Substitutions in a nanobody designed against a Bacillales DinB-like protein

The target is a DinB-like domain-containing protein from Bacillales.

Target sequence: MLTRPTVNEYPPFYKRYIDLVPEQDLFSFLEQQSKEVDERLRDLPEDKWGYRYAPNKWRLKEVVGHIIDTELIMHFRLFHISRGDHAPLSGFDQEDYIQASPYGAYDPNSLLDYHKNVRQTTLSTLKGLTDDDWLKQGCIDDQPISTRSLAFIIAGHTLHHLNMIKEKYL

The binder is a nanobody (VHH) that starts as: EVQLVESGGGLVQAGGSLRLSCVASGIDIEEHDMAWYRQPPGNERDWVATIVGDETFYADSVKGRFTVSRDNAKNTLYLQMNSLEPEDTATYYCWDYNKQIWGQGTLVTVSS

Computed backbone of the complex, before any changes:
């Protein structure tokens, strides 16, 4: 049974993402969230995908790219820690990642398909974890983080950015 | 071009106080998640305090004695350290989570 991580299981940087995740089955939430990302964004006009709500802000396409980047990294961390590996894990500079990314060349449907594929890979990993695996702890930036914290961070980070897309881009 | 510069370290008697500053350039500190870490001589780096928006978080060893804050107009992160103990002796580092960069550090020595 997967339960919400306690505050001692993750660096404080992630609290606002974890806190956004509603009290419900996390697997069902993640599956529904994948559908929501697709349904909300797929029919948007092409010029909307290039929209920035302010001069120094990402295009909508880049925000979706950032969601993908973050899930790939959090999924890797989750996989790594679930195997009992205690090696410290590095962070990433989200601006540098988007700047170096190929996302500008993706058509919107391909980008949404990529997000869907990344989420399906995440779900496959999560389905294989035992109760003990969920409680394993690793280290990010010299602070402890549990496997289950990373699953909640994936859900909450995506939700955070979907809320921001609704507020600032749509 | 992003740079974090710590200052305010020095030698202080046990029970004393210091305020550390971390001046940021190339970023808007209001938009970033920031932290203080410390590295005691010959030891690994330890987390001290984090600020995310208006929320602050502290390691158990410093809770009640240290306060993290920031002044957005001066683009500066602060660490107020009270009731200092010899175990607080370390090089203190400012860290920007979003950019993944460290400052150069400022040495705090607490004598008994």
């Amino acid at each position: 049974m997967l339960t919400r991580p306690t505050v001692n299981e993750y660096p404080p940087f992630y609290k606002r993402y974890i806190d956004l995740v509603p009290e419900q089955d996390l697997f069902s939430f993640l599956e529904q969230q994948s559908k929501e990302v697709d349904e909300r964004l797929r029919d948007l006009p092409e010029d909307k995908w290039g929209y920035r709500y302010a001069p120094n802000k990402w295009r909508l396409k880049e925000v979706v790219g950032h969601i993908i980047d973050t899930e790939l990294i959090m999924h890797f961390r989750l996989f790594h820690i679930s195997r009992g590996d205690h090696a410290p894990l590095s962070g990433f500079d989200q601006e540098d990642y988007i700047q170096a990314s190929p996302y500008g060349a993706y058509d919107p449907n391909s980008l949404l398909d990529y997000h869907k594929n990344v989420r399906q890979t995440t779900l496959s990993t999560l389905k294989g974890l035992t109760d003990d695996d969920w409680l394993k702890q690793g280290c990010i930036d010299d602070q402890p983080i549990s496997t289950r914290s990373l699953a909640f961070i994936i859900a909450g980070h995506t939700l955070h950015h979907l809320n921001m897309i609704k507020e600032k881009y749509l | 071009e992003v740079q974090l510069v710590e200052s305010g370290g020095g030698l202080v008697q046990a029970g004393g106080s210091l305020r550390l500053s971390c001046v940021a350039s190339g970023i808007d500190i209001e938009e970033h998640d920031m932290a203080w870490y410390r590295q005691p001589p010959g030891n690994e780096r330890d987390w001290v305090a984090t600020i995310v928006g208006d929320e602050t978080f502290y390691a158990d060893s410093v809770k009640g004695r240290f306060t993290v804050s920031r002044d957005n107009a001066k683009n500066t992160l602060y660490l107020q350290m009270n009731s200092l103990e010899p175990e607080d002796t370390a090089t203190y580092y400012c860290w920007d989570y979003n950019k993944q960069i460290w400052g150069q550090g400022t040495l705090v020595t607490v004598s008994s």

Numbering is sequential along each chain and follows no antibody scheme. The site on the target includes a helical stretch from Pro12 to Arg16, a loop running into a helix from Gly91 to Asp96, and the segment from Asp141 to Gln143. All structures and binding outcomes here come from computation, and none has been measured.

In the starting model, binder residues from all three CDRs surround the target's Phe13. The binder's Glu31, Asp33, Glu55 and Lys99 form salt bridges with the target's Lys57, Arg16, Lys15 and Asp93, respectively. Every substitution is in the binder, and each variant is built on and compared with the template, meaning the best design so far.

Variant 1. With glutamine in place of Thr50, in CDR2, the predicted effect is negative. Threonine rests against the target's Pro12 and Phe13, whereas glutamine reaches only Phe13, and the binder's Val52 loses its own contact with that ring. A longer polar side chain probably fits this nonpolar patch less well. The starting design remains the template.

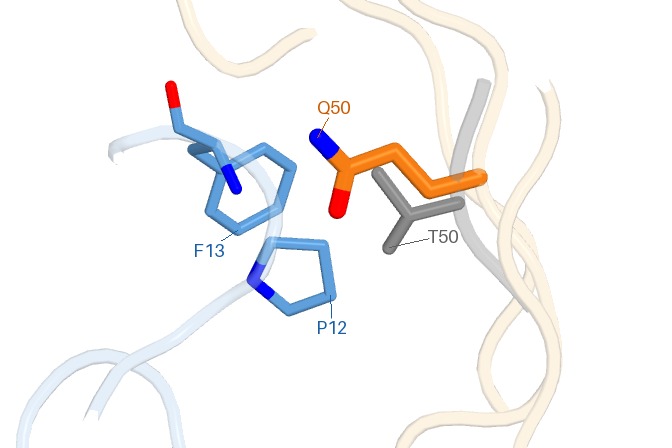
Glutamine (new side chain, orange) in place of Thr50 (old side chain, gray), with the target's Pro12 and Phe13 in blue. The close-ups each come from a single predicted structure, whose polar contacts are dashed; the text goes by what most predictions agree on, which may be fewer bonds.

Variant 2. Tyrosine in place of Phe57, also in CDR2, has an essentially neutral predicted effect. Either ring lies against the target's Pro12 and Lys15, and the added hydroxyl finds no partner, which suggests that the ring is the useful part. The template keeps phenylalanine.

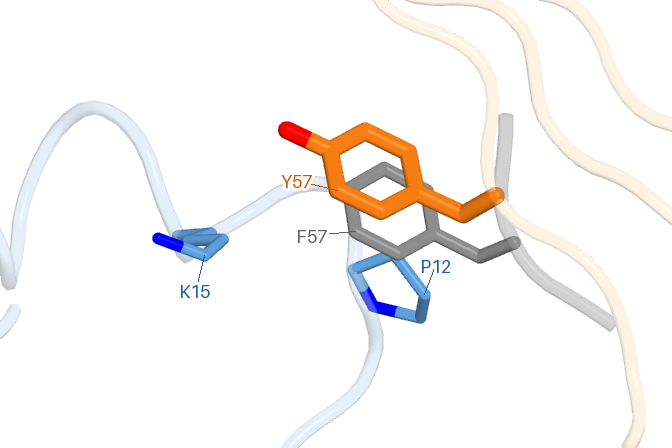
Tyrosine in place of Phe57, beside the target's Pro12 and Lys15.

Variant 3. Arginine in place of Asn98, in CDR3, is far inferior by the score. Asparagine only grazes the target's Phe92, Asp93 and Gln94, yet with arginine the binder cannot be placed reliably. Such light contacts do not explain so large a drop, though there may be too little room for arginine. The substitution is dropped.

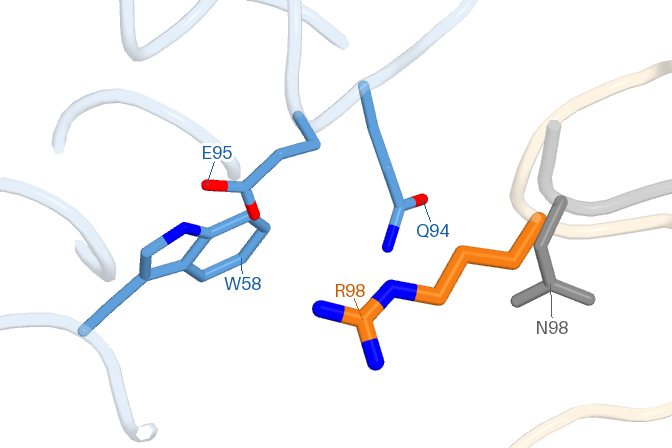
Arginine in place of Asn98, with the target's Trp58, Gln94 and Glu95.

Variant 4. For valine in place of Thr50, the predicted effect is positive. Both residues touch the target's Pro12 and Phe13. Valine has nearly the same branched shape as threonine but carries a methyl where threonine has a hydroxyl, so the gain plausibly comes from putting an entirely nonpolar surface against two nonpolar rings. This variant becomes the template.

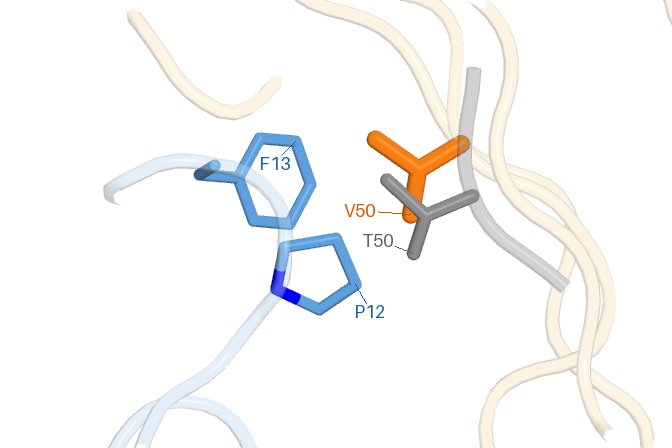
Valine in place of Thr50, next to the target's Pro12 and Phe13.

Variant 5. Asparagine in place of Asp33 and tryptophan in place of Ala35, both in CDR1, together have a strongly negative predicted effect. In the template, Asp33 lies against the target's Phe13 and forms a salt bridge with its Arg16, while Ala35 just brushes Phe13. The variant yields no dependable complex. Lost charge and added bulk are both possible causes, and this pair cannot separate them. Neither substitution is kept.

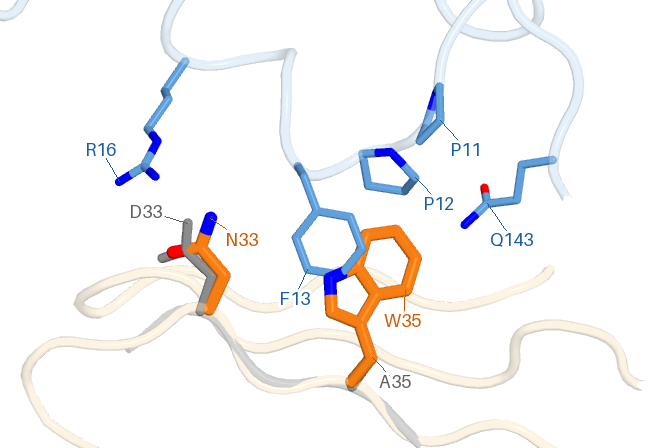
Asparagine in place of Asp33 and tryptophan in place of Ala35, overlaid on the template's pose near the target's Pro12, Phe13, Arg16 and Gln143.

Variant 6. Proline in place of Asn98, combined with arginine in place of Gln100, is far inferior by the score. The template's Asn98 skims the target from Phe92 to Gln94, and its Gln100 sits against the target's Gly91 and Phe92. The variant's placement is too uncertain for contacts to be read. Proline could distort the CDR3 backbone, or arginine could crowd the target's loop. The template stands.

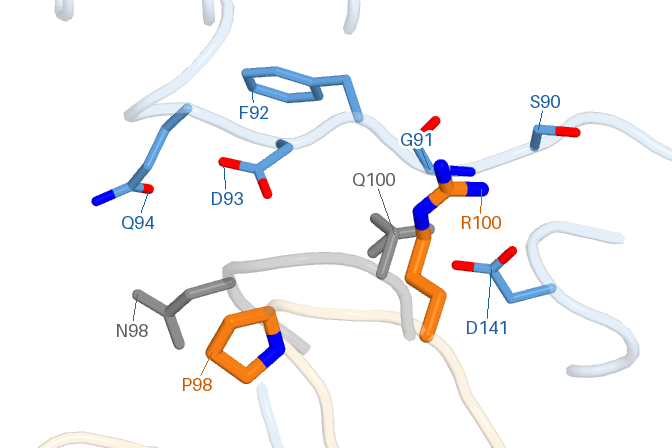
Proline in place of Asn98 and arginine in place of Gln100, with the target's Ser90 to Gln94 and Asp141.

Variant 7. The predicted effect of aspartate in place of Tyr97, in CDR3, is strongly negative. Tyrosine nestles against the target's Phe13 and Tyr14 and hydrogen bonds to Tyr14. With aspartate, no trustworthy binding geometry emerges. A short charged group is presumably a poor replacement for a ring among aromatic neighbours, and Tyr97 stays.

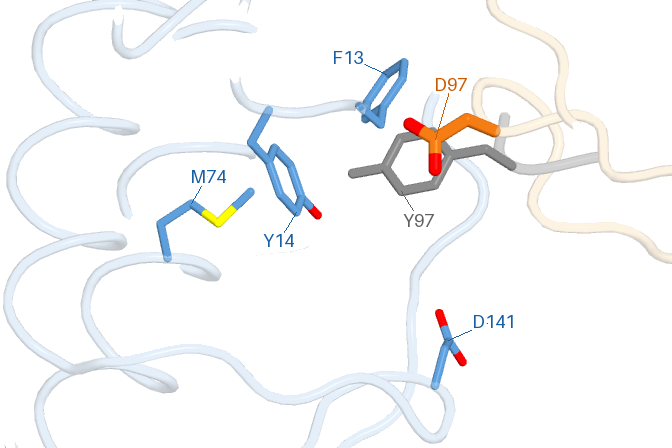
Aspartate in place of Tyr97, among the target's Phe13, Tyr14, Met74 and Asp141.

Variant 8. Tyrosine in place of Val50 is far inferior by the score. Like valine, it contacts the target's Pro12 and Phe13, and it adds a hydrogen bond to the target's Gln143. However, the binder's Tyr97 no longer packs against the target's Tyr14. The large ring seems to disturb the surrounding fit by more than the new bond repays. Together with the glutamine result, this points to a compact side chain here, and valine is retained.

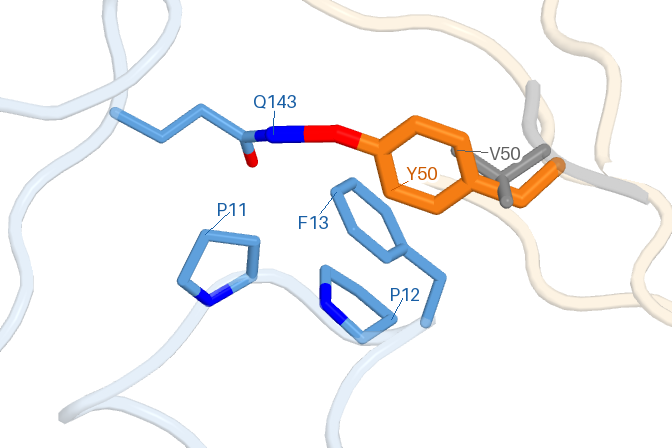
Tyrosine in place of Val50, with the target's Pro11, Pro12, Phe13 and Gln143.

Variant 9. With arginine in place of Asp33 and tyrosine in place of Lys99, the predicted effect is strongly negative. In the current template, Asp33 pairs with the target's Arg16, and Lys99 in CDR3 pairs with the target's Asp93 and Asp96. The variant has no well-defined position on the target. One substitution sets like charges together and the other removes a complementary charge, so either could be responsible. Both are discarded.

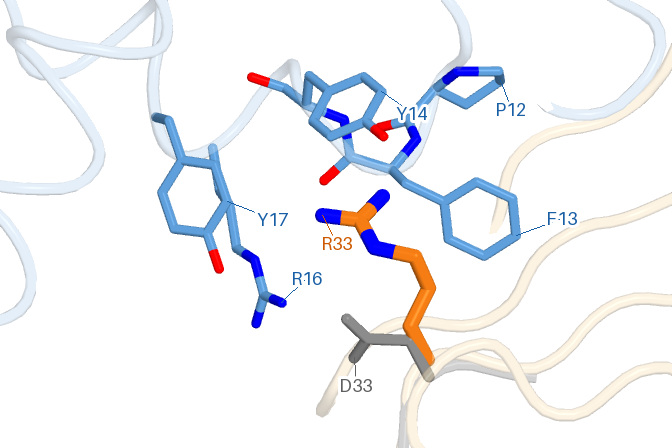
Arginine in place of Asp33, laid onto the template's pose beside the target's Pro12, Phe13, Tyr14, Arg16 and Tyr17.

Variant 10. Aspartate in place of Gly53, together with asparagine in place of Gln100, is superior by the score. Gly53 in CDR2 has no consistent partner, whereas aspartate forms a salt bridge with the target's Arg16. Asparagine keeps glutamine's packing against the target's Gly91 and Phe92 and hydrogen bonds to the Gly91 backbone, a bond that glutamine makes in the starting model but not in the current template. Nearby, the binder's Asn98 gains hydrogen bonding with the target's Gln94, including a backbone-to-backbone link. Either substitution may account for the gain, and both enter the template.

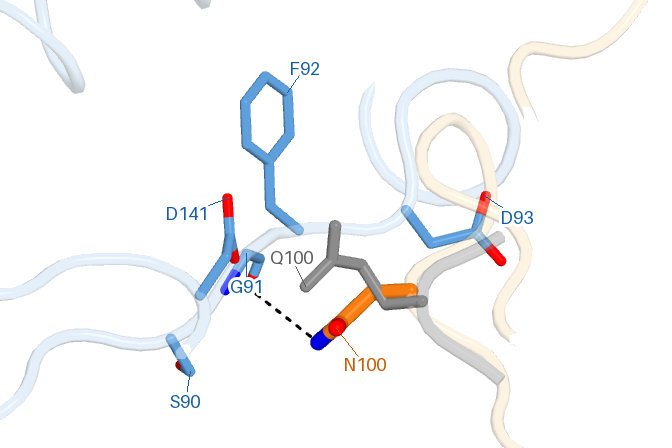
Asparagine in place of Gln100, with the target's Ser90 to Asp93 and Asp141.

Variant 11. Isoleucine in place of Tyr97 has a strongly negative predicted effect. It removes the ring that meets the target's Phe13 and Tyr14, along with the group that can hydrogen bond to Tyr14, and the modelled complex becomes unreliable. Since aspartate also fares badly, the position appears to need tyrosine's flat ring, its hydroxyl or both, and hydrophobicity alone seems insufficient. The template is unchanged.

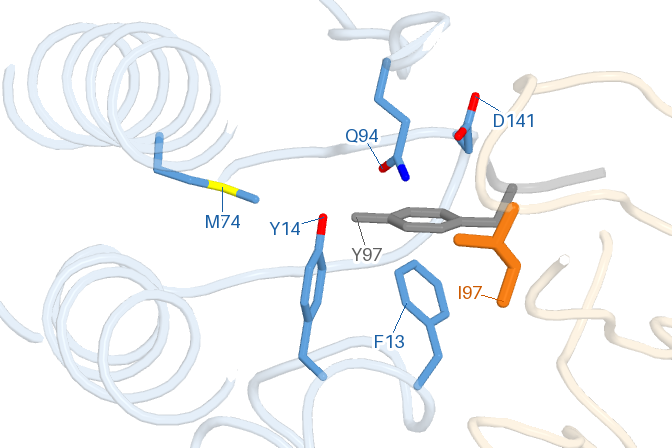
Isoleucine in place of Tyr97, near the target's Phe13, Tyr14, Met74, Gln94 and Asp141.

Variant 12. The variant with leucine in place of Phe57 and serine in place of Asn98 is far inferior by the score. Leucine keeps contact with the target's Pro12 but not its Lys15. Serine lacks asparagine's hydrogen bonding to the target's Gln94 and hardly reaches that segment. Elsewhere, the binder's Tyr37 trades its bond to the target's Asp141 backbone for packing against Gln143, and the binder's Trp47 and Val50 come away from the target's Gln143 and Phe13, respectively. Such widespread changes suggest that the binder shifts, though neither substitution can be singled out. Neither is carried forward.

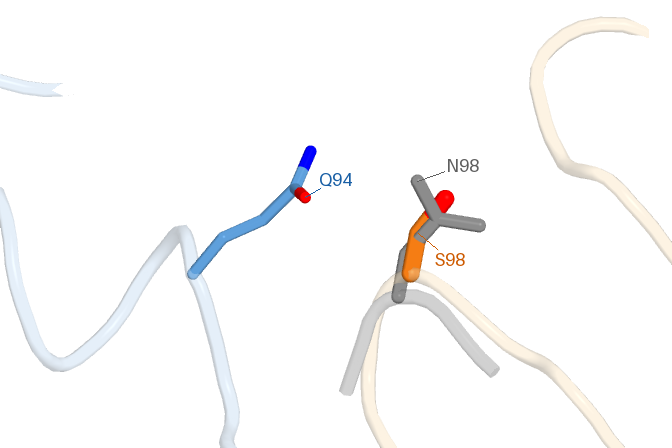
Serine in place of Asn98, beside the target's Gln94.

Variant 13. With arginine in place of Lys99, the predicted effect is positive. Arginine preserves lysine's packing against the target's Asp93 and its salt bridges with Asp93 and Asp96, and it also lies against the target's Glu95. Its longer reach and broad charged tip probably cover this acidic stretch more fully. Arg99 joins the template.

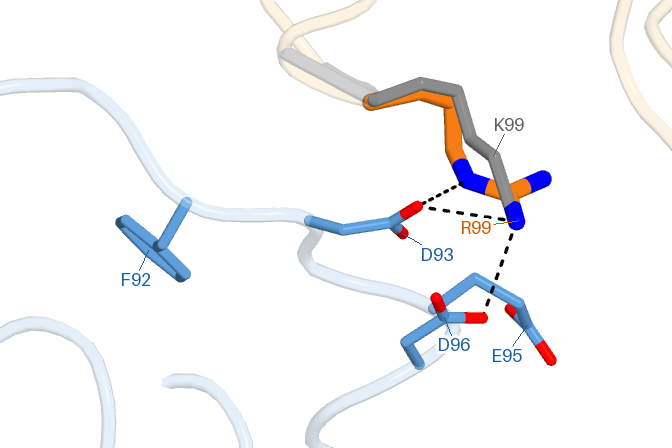
Arginine in place of Lys99, with the target's Phe92, Asp93, Glu95 and Asp96.

Variant 14. Leucine in place of Arg99 is far inferior by the score. Leucine cannot reproduce arginine's salt bridges with the target's Asp93 and Asp96, and the prediction settles on no credible arrangement. A nonpolar side chain likely offers little to these carboxylates. Arginine is kept.

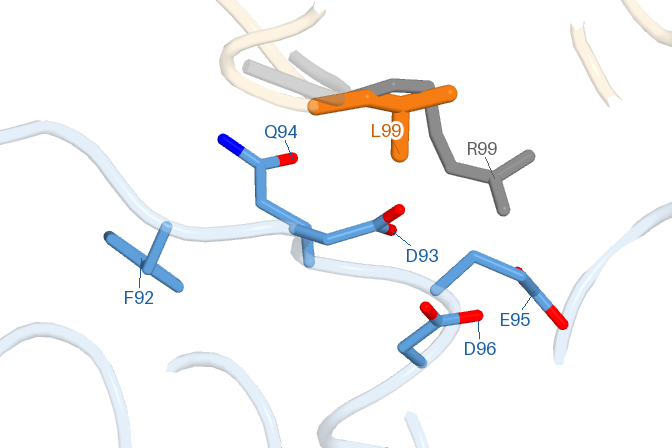
Leucine in place of Arg99, superimposed on the template's pose with the target's Phe92 to Asp96.

Variant 15. Glutamine in place of Asn98 is about level with the template by the score. The backbone-to-backbone hydrogen bond with the target's Gln94 persists, and glutamine adds packing against that residue, while the binder's Val52 loses touch with the target's Arg16. The gain and loss may offset each other. A slightly longer neutral amide seems tolerated, but the template retains asparagine.

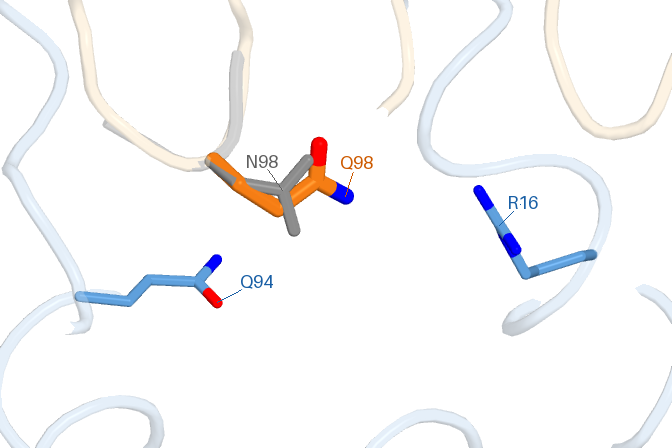
Glutamine in place of Asn98, with the target's Arg16 and Gln94.

Variant 16. For asparagine in place of Asp33, this time alone, the predicted effect is negative. Contact with the target's Phe13 survives, but the salt bridge with its Arg16 disappears. Because the two side chains are so alike in shape, charge is the likely difference. The larger drop in variant 5 hints that tryptophan carries its own cost there, although that earlier template also lacks Asp53 as another partner for the target's Arg16. Asp33 stays.

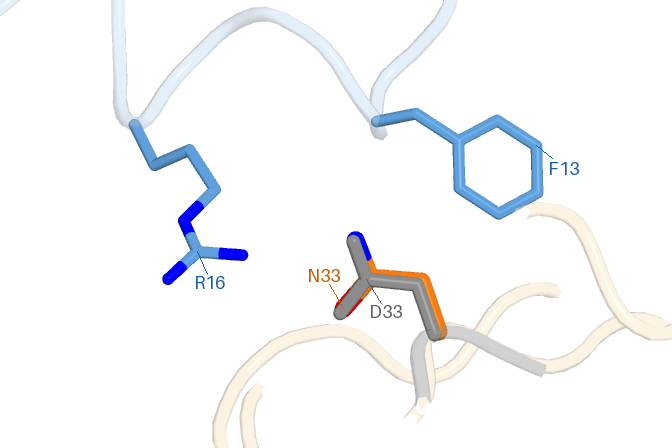
Asparagine in place of Asp33, next to the target's Phe13 and Arg16.

Variant 17. Aspartate in place of Arg99 has a strongly negative predicted effect. Where arginine engages the target's Asp93, Glu95 and Asp96, aspartate would bring another negative charge, and the binder's position becomes uncertain. Repulsion is plausible, though the leucine result suggests that losing arginine is already enough. The substitution is not adopted.

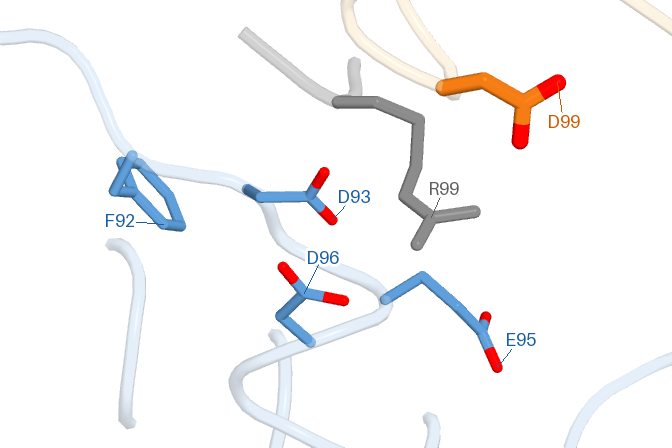
Aspartate in place of Arg99, near the target's Phe92, Asp93, Glu95 and Asp96.

Variant 18. Glutamate in place of Val52, in CDR2, is far inferior by the score. Valine touches the target's Phe13 and Arg16, while glutamate stays against Arg16 and forms a salt bridge with it but leaves Phe13. The binder's Ala35 also parts from Phe13, and its Arg45 loses a salt bridge with the target's Asp142. The binder's Tyr37 again exchanges its bond to the target's Asp141 backbone for packing against Gln143. The new charge pair appears to come at the expense of the wider fit, and valine remains.

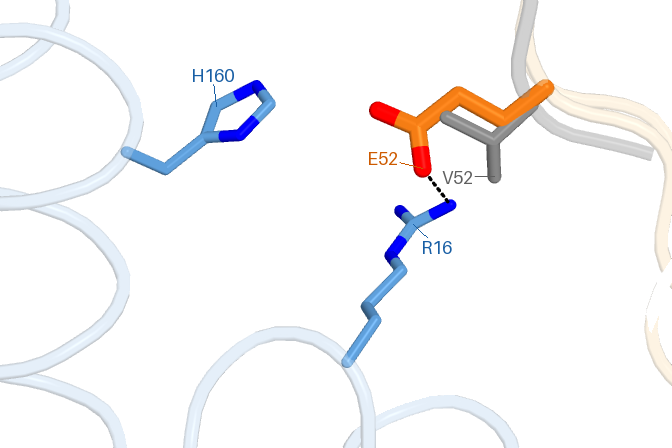
Glutamate in place of Val52, with the earlier binder laid onto the variant's pose and the target's Arg16 and His160 drawn.

The best design overall is variant 13, which is far superior to the starting design by the score and has a confidently predicted interface. It carries valine in place of Thr50, aspartate in place of Gly53, arginine in place of Lys99 and asparagine in place of Gln100.

Final sequence: EVQLVESGGGLVQAGGSLRLSCVASGIDIEEHDMAWYRQPPGNERDWVAVIVDDETFYADSVKGRFTVSRDNAKNTLYLQMNSLEPEDTATYYCWDYNRNIWGQGTLVTVSS

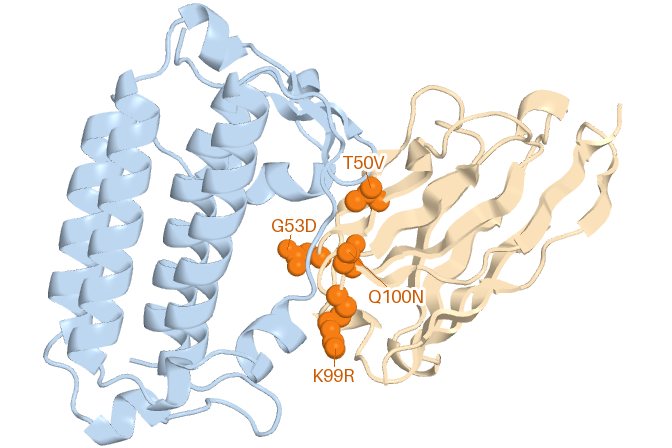
The whole final complex, with the target in pale blue, the binder in pale orange and the side chains that differ from the start as orange spheres.

Around the target's Pro12, Phe13 and Tyr14, the predictions favor a close, largely nonpolar fit. On the binder this means compact valines at 50 and 52, tyrosine at 97, and an aromatic ring at 57, where phenylalanine and tyrosine fare alike. The binder's Glu31, Tyr37, Arg45, Trp47 and Trp95 also contribute to the modelled interface, but no variant tests them.

Beside that patch, the predictions favor complementary charge: aspartate at binder position 33 for the target's Arg16, and a positive side chain at 99, preferably arginine, for the target's Asp93 and Asp96. The binder's Asp53 and Asn100 are supported as a pair, and a neutral amide suits position 98. The predictions weigh against long or bulky residues at 50, glutamate at 52, aspartate or isoleucine at 97, arginine at 98, and loss of the charge at 33 or 99. They also disfavor an added hydrogen bond or salt bridge when it costs packing against the target's Phe13 or Tyr14.